Target, the ribonuclease VapC from Luteitalea: MTTPVHLDTSFLVRSVCPENVEAASLLEWLEQGRPVMISAMVWAEFLCGPLTDGQRTLAMQVVGEPVAVGGREAELAARLYNTSGRRRGSLADCLIAAAAIEGGAPLATADNSFARFADAGLLLA

Starting design, a 91-residue minibinder: MFRDFEEFLEDLFDDVFSGPFDPSQRVYVRLAAQAIKRAWRREFGTPLPDFDEEAFERELRRARGSPEDARKLLRRLLRFFARGAERLRRR

In silico complex, binder last:
């Protein structure tokens, strides 16, 4: 039984650049058959970045269908936002963390700010 | 259907061979192999038949620094996958 891993936007962006350690981590998980997941919020943010067509299509193939952000994720994200200082512009991070928590998966991220959600149940990969 | 897979491969090869290879490119090449296997399974519902990942890596390394050789490899792969897709329709 293989526990999935969720990626945040920072990790996904770095993982499609082969110089970064995130690419090696992603490859290891894929070769081990570990499910690799992203929320729809991550996918939207990733596609807004400066990507080549090849990077975009590579990411799409290896992470598969993004996980929908439904009412449960939205309610948890609101709780994360309200209990972590209501930081301006942080709602996307709260949604990303909520998707990982609701999916029972650790979050792989290059962004240290996600550590603030540990008390709410976010595990970091 | 197969046209989406073909376009994916063309886009992927443009990126892989737009510059010189170095050792860090091997991770990307192996990610590309993972992407190919997943794209096939999504399109056809089966594991990719007869795909030799080690040969794929060797062929990409052999084509390093040669856009002409990379294009030849892409065309061979497209023919290989098209034949595989045809066999699945016939079972």
């Amino acid at each position: 039984m293989t526990t999935p891993v969720h990626l945040d936007t920072s990790f996904l962006v770095r993982s499609v650049c082969p110089e970064n350690v995130e690419a090696a981590s992603l490859l290891e998980w894929l070769e081990q058959g570990r499910p690799v997941m992203i929320s729809a919020m991550v996918w939207a943010e990733f596609l807004c970045g400066p990507l080549t067509d090849g990077q975009r299509t590579l990411a799409m193939q290896v992470v598969g269908e993004p996980v929908a952000v439904g009412g449960r994720e939205a309610e948890l994200a609101a709780r994360l936002y309200n209990t972590s200082g209501r930081r301006r512009g942080s709602l996307a991070d709260c949604l990303i963390a909520a998707a990982a928590i609701e999916g029972g998966a650790p979050l792989a991220t290059a962004d240290n700010s996600f550590a603030r959600f540990a008390d709410a149940g976010l595990l970091l990969a | 259907m197969f046209r989406d897979f073909e376009e994916f491969l063309e886009d992927l090869f443009d990126d892989v061979f737009s510059g010189p290879f170095d050792p860090s490119q091997r991770v990307y090449v192996r990610l590309a192999a993972q992407a190919i296997k997943r794209a096939w399974r999504r399109e056809f519902g089966t594991p990719l038949p007869d795909f030799d990942e080690e040969a794929f890596e060797r062929e990409l390394r052999r084509a390093r620094g040669s856009p002409e050789d990379a294009r030849k490899l892409l065309r061979r792969l497209l023919r290989f996958f098209a034949r595989g897709a045809e066999r699945l329709r016939r079972r």

The target site is mostly helical. It combines hydrophobic residues (A23, L26, L27, L30, L58, V62) with polar T57 and Q61, acidic E31 and D53, and the loop residues P18 and T52. The binder meets it with its first two helices and the loop between them. All structures and binding changes here come from a model's predictions, with nothing measured. Each round alters the working design, the best one so far.

## Round 1

Problem: What do the binder changes F8→R, R30→K, A32→L and R42→E do?

Solution: They are expected to reduce affinity sharply. Beforehand, binder F8 rests on target T57 and Q61, R30 forms a salt bridge with target E31, and R42 hydrogen-bonds to target Q61. The variant cannot be placed reliably, so disruption of these contacts is only a possible cause.

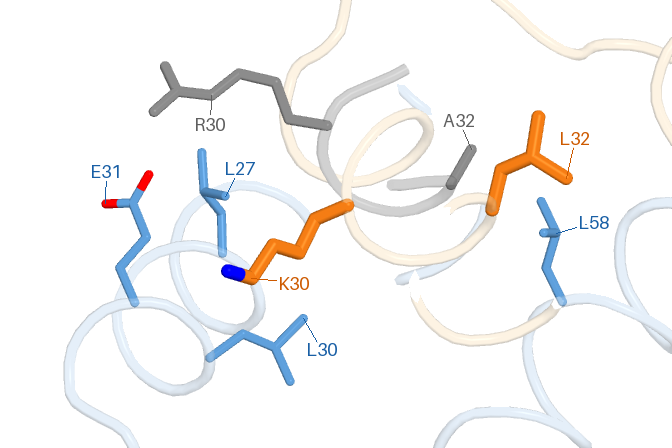
R30→K and A32→L near target L27, L30, E31 and L58, with old side chains gray, new ones orange and target residues blue. Each close-up shows one of several predicted models, with close polar atoms joined by dashes; the text follows the consensus of the predictions, so the two can differ.

## Round 2

Problem: How does the binder fare with F8→I, D11→L, A32→M and L73→V?

Solution: The modelled interface improves, and this becomes the working design. Binder D11 sits close to target D53, acid against acid; its replacement, leucine, lies against target T57, plausibly relieving repulsion. Binder L12 also gains contact with target T57 and L58. I8 keeps the partners of F8, M32 only grazes target L58, and V73 has no lasting contact. No change can be credited alone.

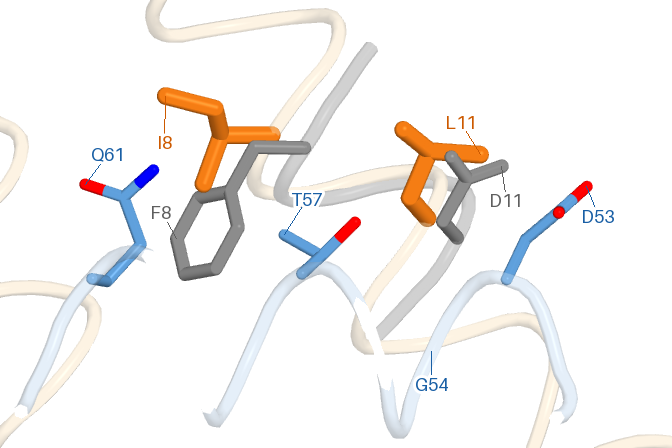
D11→L and F8→I beside target D53, T57 and Q61.

## Round 3

Problem: What follows from L11→E, L12→G, Q25→S and R38→P?

Solution: Predicted binding is far weaker, with no dependable bound structure. Glutamate may restore the repulsion from target D53, while glycine removes the side chain covering target T57 and L58. Proline replaces an arginine touching target L30, Q61 and V62, and could distort the second helix.

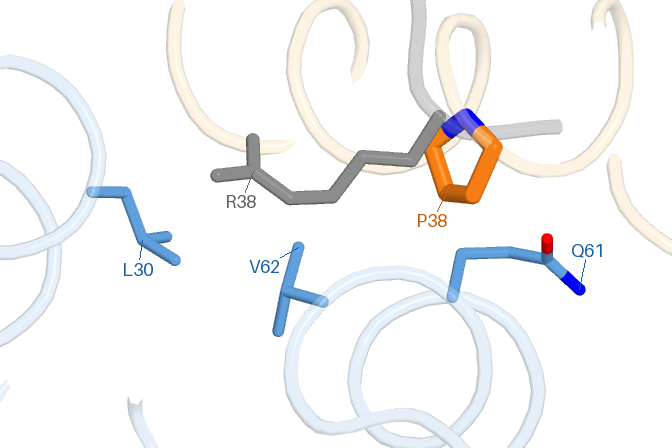
R38→P, overlaid on the earlier pose, with target L30, Q61 and V62.

## Round 4

Problem: What is the effect of I8→Q, Y28→P, Q34→W and R38→D?

Solution: The set is computed to be highly unfavorable. Binder Q8 loses hold of target T57 and Q61, D38 scarcely reaches that glutamine, and R42 no longer hydrogen-bonds to it. Binder P28 and W34 touch additional target residues, but apparently this cannot offset those losses or the strain of a proline in a helix.

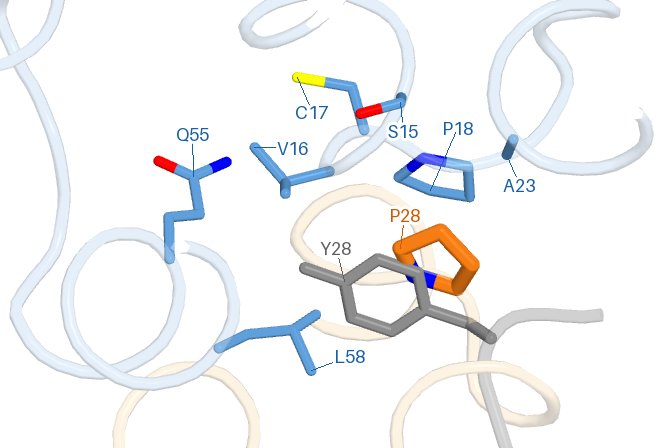
Y28→P among target V16, C17, P18, A23 and L58.

## Round 5

Problem: How do I8→N, V27→F, Y28→M and A35→L affect the complex?

Solution: The modelled interface deteriorates severely, leaving the binder's position uncertain. In the working design, binder V27 meets target A23 and binder A35 meets target Q61. Larger side chains may not fit there, and asparagine gives up the nonpolar surface of I8.

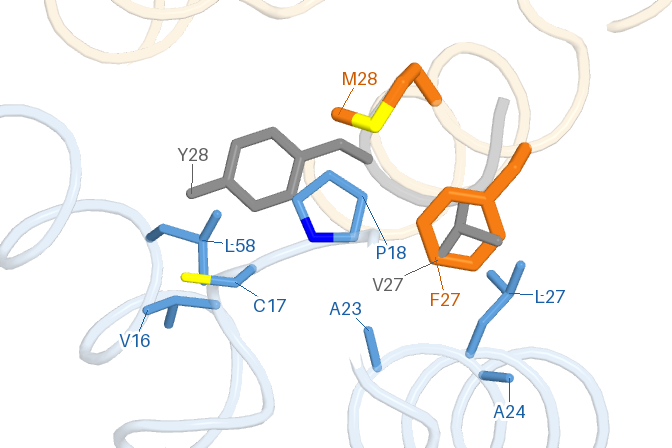
V27→F and Y28→M near target P18, A23, L27 and L58.

## Round 6

Problem: What happens with Q25→K, M32→V, A35→E and R42→I?

Solution: Together they are predicted to be strongly deleterious. No trustworthy complex emerges, but glutamate would put bulk and charge where binder A35 lies against target Q61. Isoleucine also cannot supply the side-chain hydrogen bond that R42 makes to that residue.

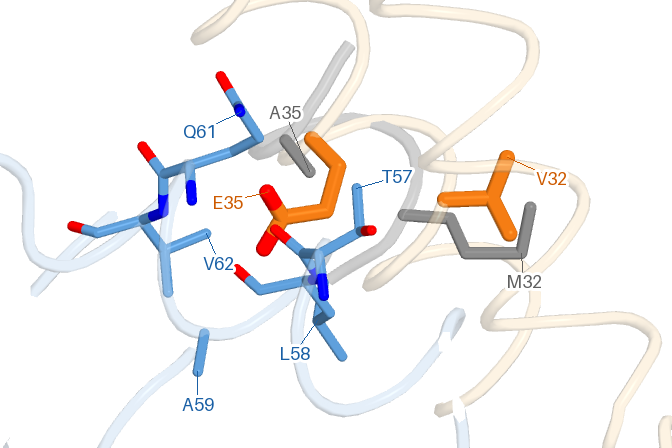
A35→E and M32→V, overlaid on the earlier pose, with target L58, Q61 and V62.

## Round 7

Problem: Where do L12→F, R30→E, R38→Q and A39→M lead?

Solution: Affinity is expected to fall steeply. Binder E30 still touches target L27, but faces target E31 with a like charge in place of a salt bridge, a likely penalty. F12 meets target G54 and Q55 instead of T57 and L58, and Q38 only brushes target L30 and Q61. Binder I8 and L11 lose contacts too, although F5 gains one.

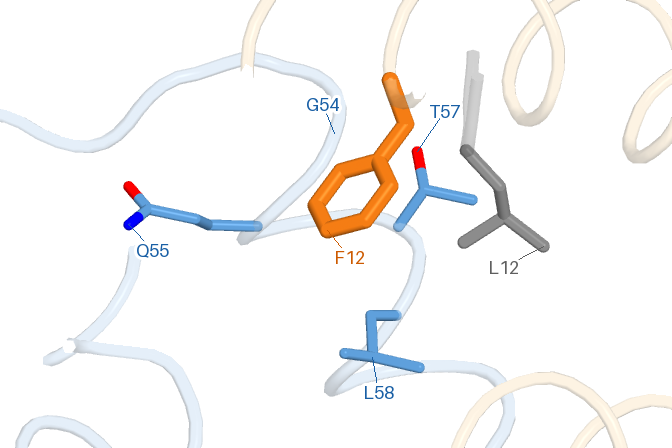
L12→F beside target G54, Q55, T57 and L58.

## Round 8

Problem: What comes of L11→A, L12→I, L31→V and Q34→M?

Solution: Predicted binding is much weaker, and the new contacts cannot be read with confidence. Binder L31 normally nestles against target L26, L27 and L58, while L11 and L12 cover target T57. Shorter or differently branched side chains may fill these spaces poorly despite being nonpolar.

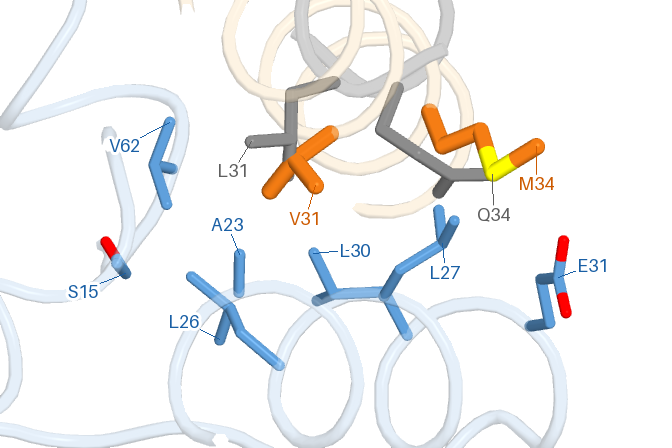
L31→V and Q34→M near target L26, L27, L30 and V62.

## Round 9

Problem: How does the design respond to L11→I, D15→Y, Q34→R and A35→N?

Solution: The combination is computed to be very unfavorable, with no settled binding arrangement. Tyrosine may break the hydrogen bond from binder D15 to target T52, and asparagine may crowd target Q61 where alanine fits.

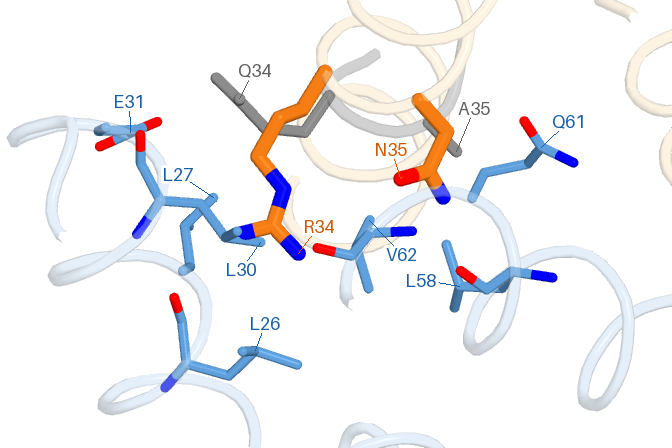
Q34→R and A35→N, overlaid on the earlier pose, with target L30, Q61 and V62.

## Round 10

Problem: What do D14→S, Y28→R, G84→R and A85→G do?

Solution: They are expected to enhance affinity and are carried forward. Binder Y28 touches target V16, P18 and L58, whereas R28 keeps only P18, which binder Q25 now leaves. S14 lightly touches target D53 and G54, and binder positions 84 and 85 make no stable contact. Packing does not explain the gain; a less negative binder may better suit this acidic site.

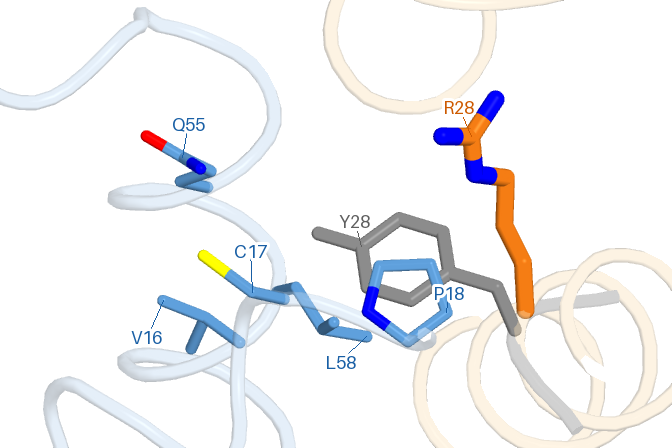
Y28→R beside target V16, P18 and L58.

## Round 11

Problem: What results from D52→S and R91→Q?

Solution: The pair is predicted to be neutral and is not kept. Neither binder loop position engages the target, before or after. Elsewhere, binder R42 gains a hydrogen bond to the backbone of target Q61, while R38 loses contact with that residue.

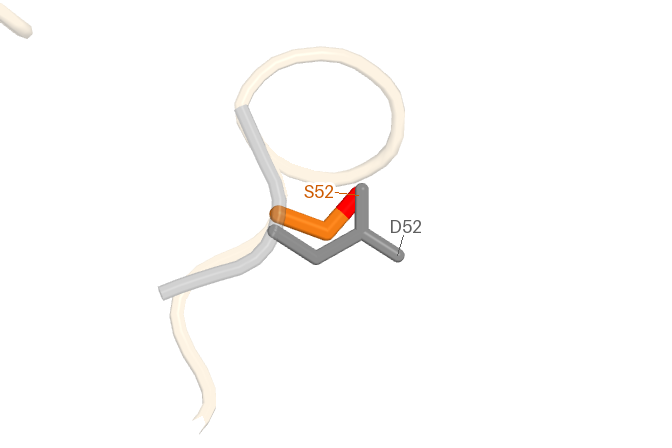
D52→S, with no target residue close enough to draw.

## Round 12

Problem: What is the effect of P23→A and E43→I?

Solution: Predicted binding is stronger, and both changes join the working design. These positions in the binder's second helix have no persistent target contact in either version, so contacts do not explain the result. Alanine might favor the helix more than proline does.

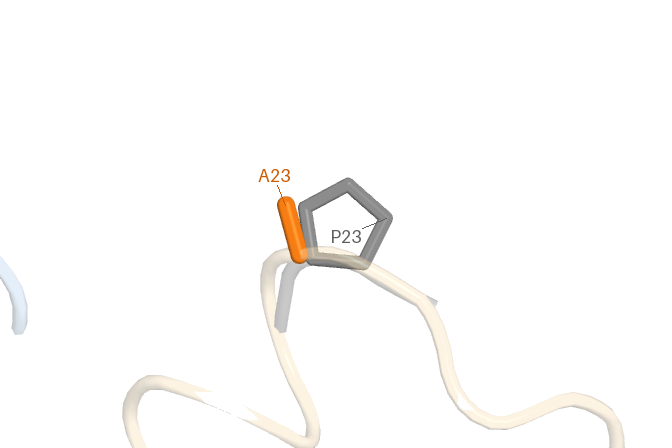
Binder P23→A, with no target residue near enough to show.

## Round 13

Problem: How does the binder fare with R30→H, L31→W, R38→I and R42→Y?

Solution: The modelled interface deteriorates greatly, and no reliable placement remains. The replaced arginines supply a salt bridge to target E31 and hydrogen bonds to target Q61 and the backbone of target L30. Losing them is probably costly, and tryptophan may be too large for the target leucines around binder L31.

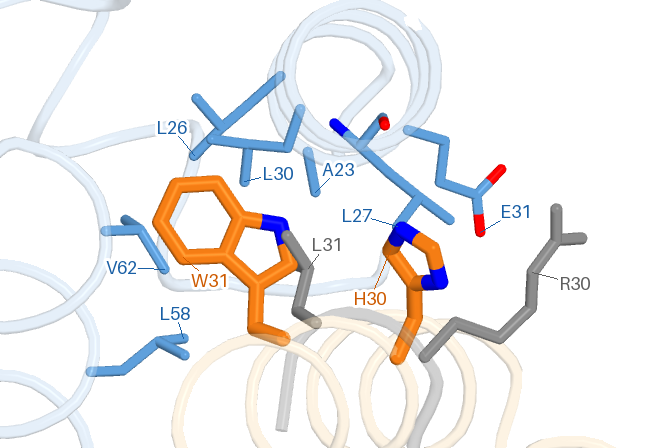
L31→W and R30→H, overlaid on the earlier pose, with target L26, L27, E31 and L58.

## Round 14

Problem: What follows from R30→K, L31→I, Q34→R and R42→A?

Solution: A large loss of affinity is predicted, with the bound geometry unresolved. Alanine cannot reproduce the hydrogen bond to target Q61, isoleucine may fit less well against target L26, L27 and L58, and R34 brings charge beside target L30. Lysine keeps the charge facing target E31, but its own effect is unknown.

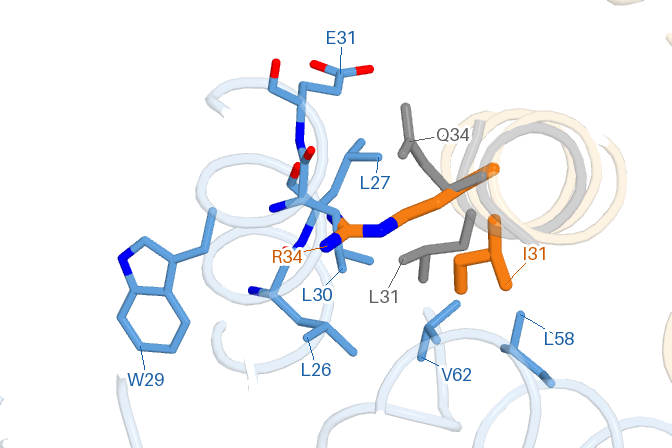
L31→I and Q34→R, overlaid on the earlier pose, with target L26, L27, L30 and L58.

## Round 15

Problem: What happens with R38→K and E59→N?

Solution: Predicted binding is about the same, so the working design stays. Binder K38 still lies against target Q61 and V62 but lacks arginine's hydrogen bond to the backbone of target L30, suggesting that this bond is dispensable. N59, in the binder's third helix, does not engage the target.

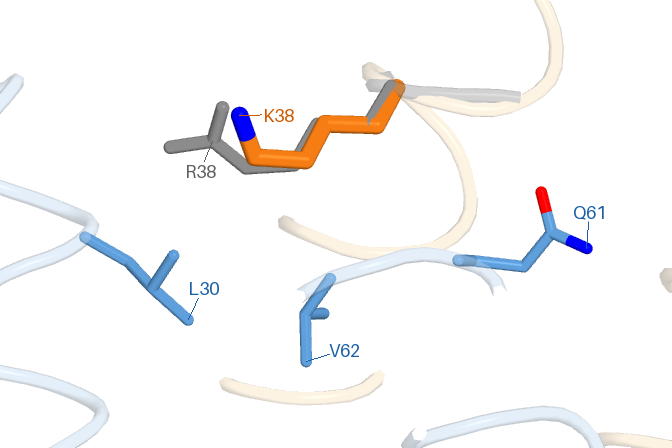
R38→K beside target L30, Q61 and V62.

## Round 16

Problem: What if R38→K comes with R3→E?

Solution: The pair is computed to be neutral and is not adopted. Binder K38 retains only target V62, and binder position 3 makes no regular contact. A long, positive side chain may be enough at position 38.

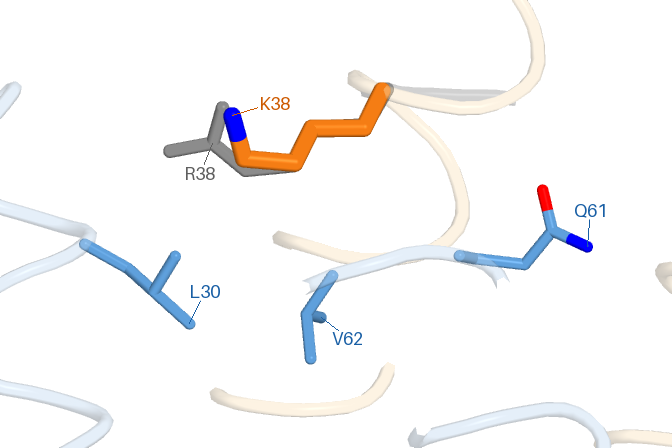
R38→K with target L30, Q61 and V62.

## What the target wants

The best design comes from round 12 and also carries the changes of rounds 2 and 10. Its interface is modelled with confidence, and its predicted binding is far stronger than at the start.

Final design: MFRDFEEILELLFSDVFSGPFDASQRVRVRLMAQAIKRAWRRIFGTPLPDFDEEAFERELRRARGSPEDARKVLRRLLRFFARRGERLRRR

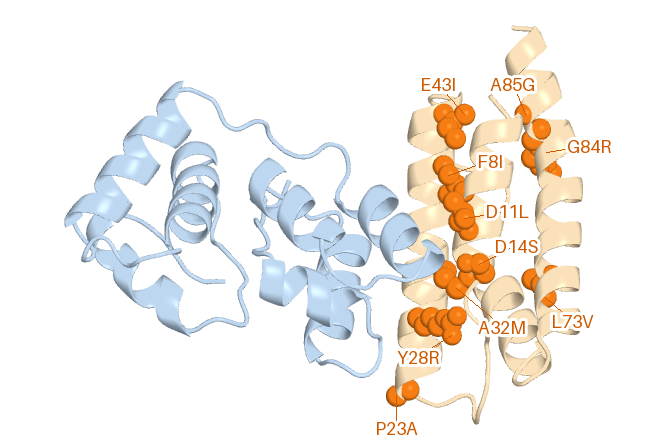
The final complex, with the target pale blue, the binder pale orange and side chains that differ from the start as orange spheres.

Because changes come in groups, preferences at single positions are inferences. On the binder's first helix, the predictions favor nonpolar side chains: I8 against target Q61, and L11 and L12 over target T57 and L58, with no acid at 11 or 14 near target D53. In the following loop, D15 offers a hydrogen bond to target T52.

On the second helix, they favor leucine at 31 among target L26, L27 and L58, compact V27 against target A23, Q34 on target L30, and small A35 and A39 against target Q61. Long, positive side chains complete the face: R28 on target P18, R30 paired with target E31, arginine or lysine at 38 along target V62, and R42 hydrogen-bonded to target Q61.

The predictions disfavor sets that put proline into this helix, acids at binder positions 30, 38 or 42, polar residues at 8, or bulk at 27 and 35. Every set that replaces binder L12 or L31 also fares poorly in the model, even with another hydrophobic residue, which suggests that shape matters there as well as hydrophobicity.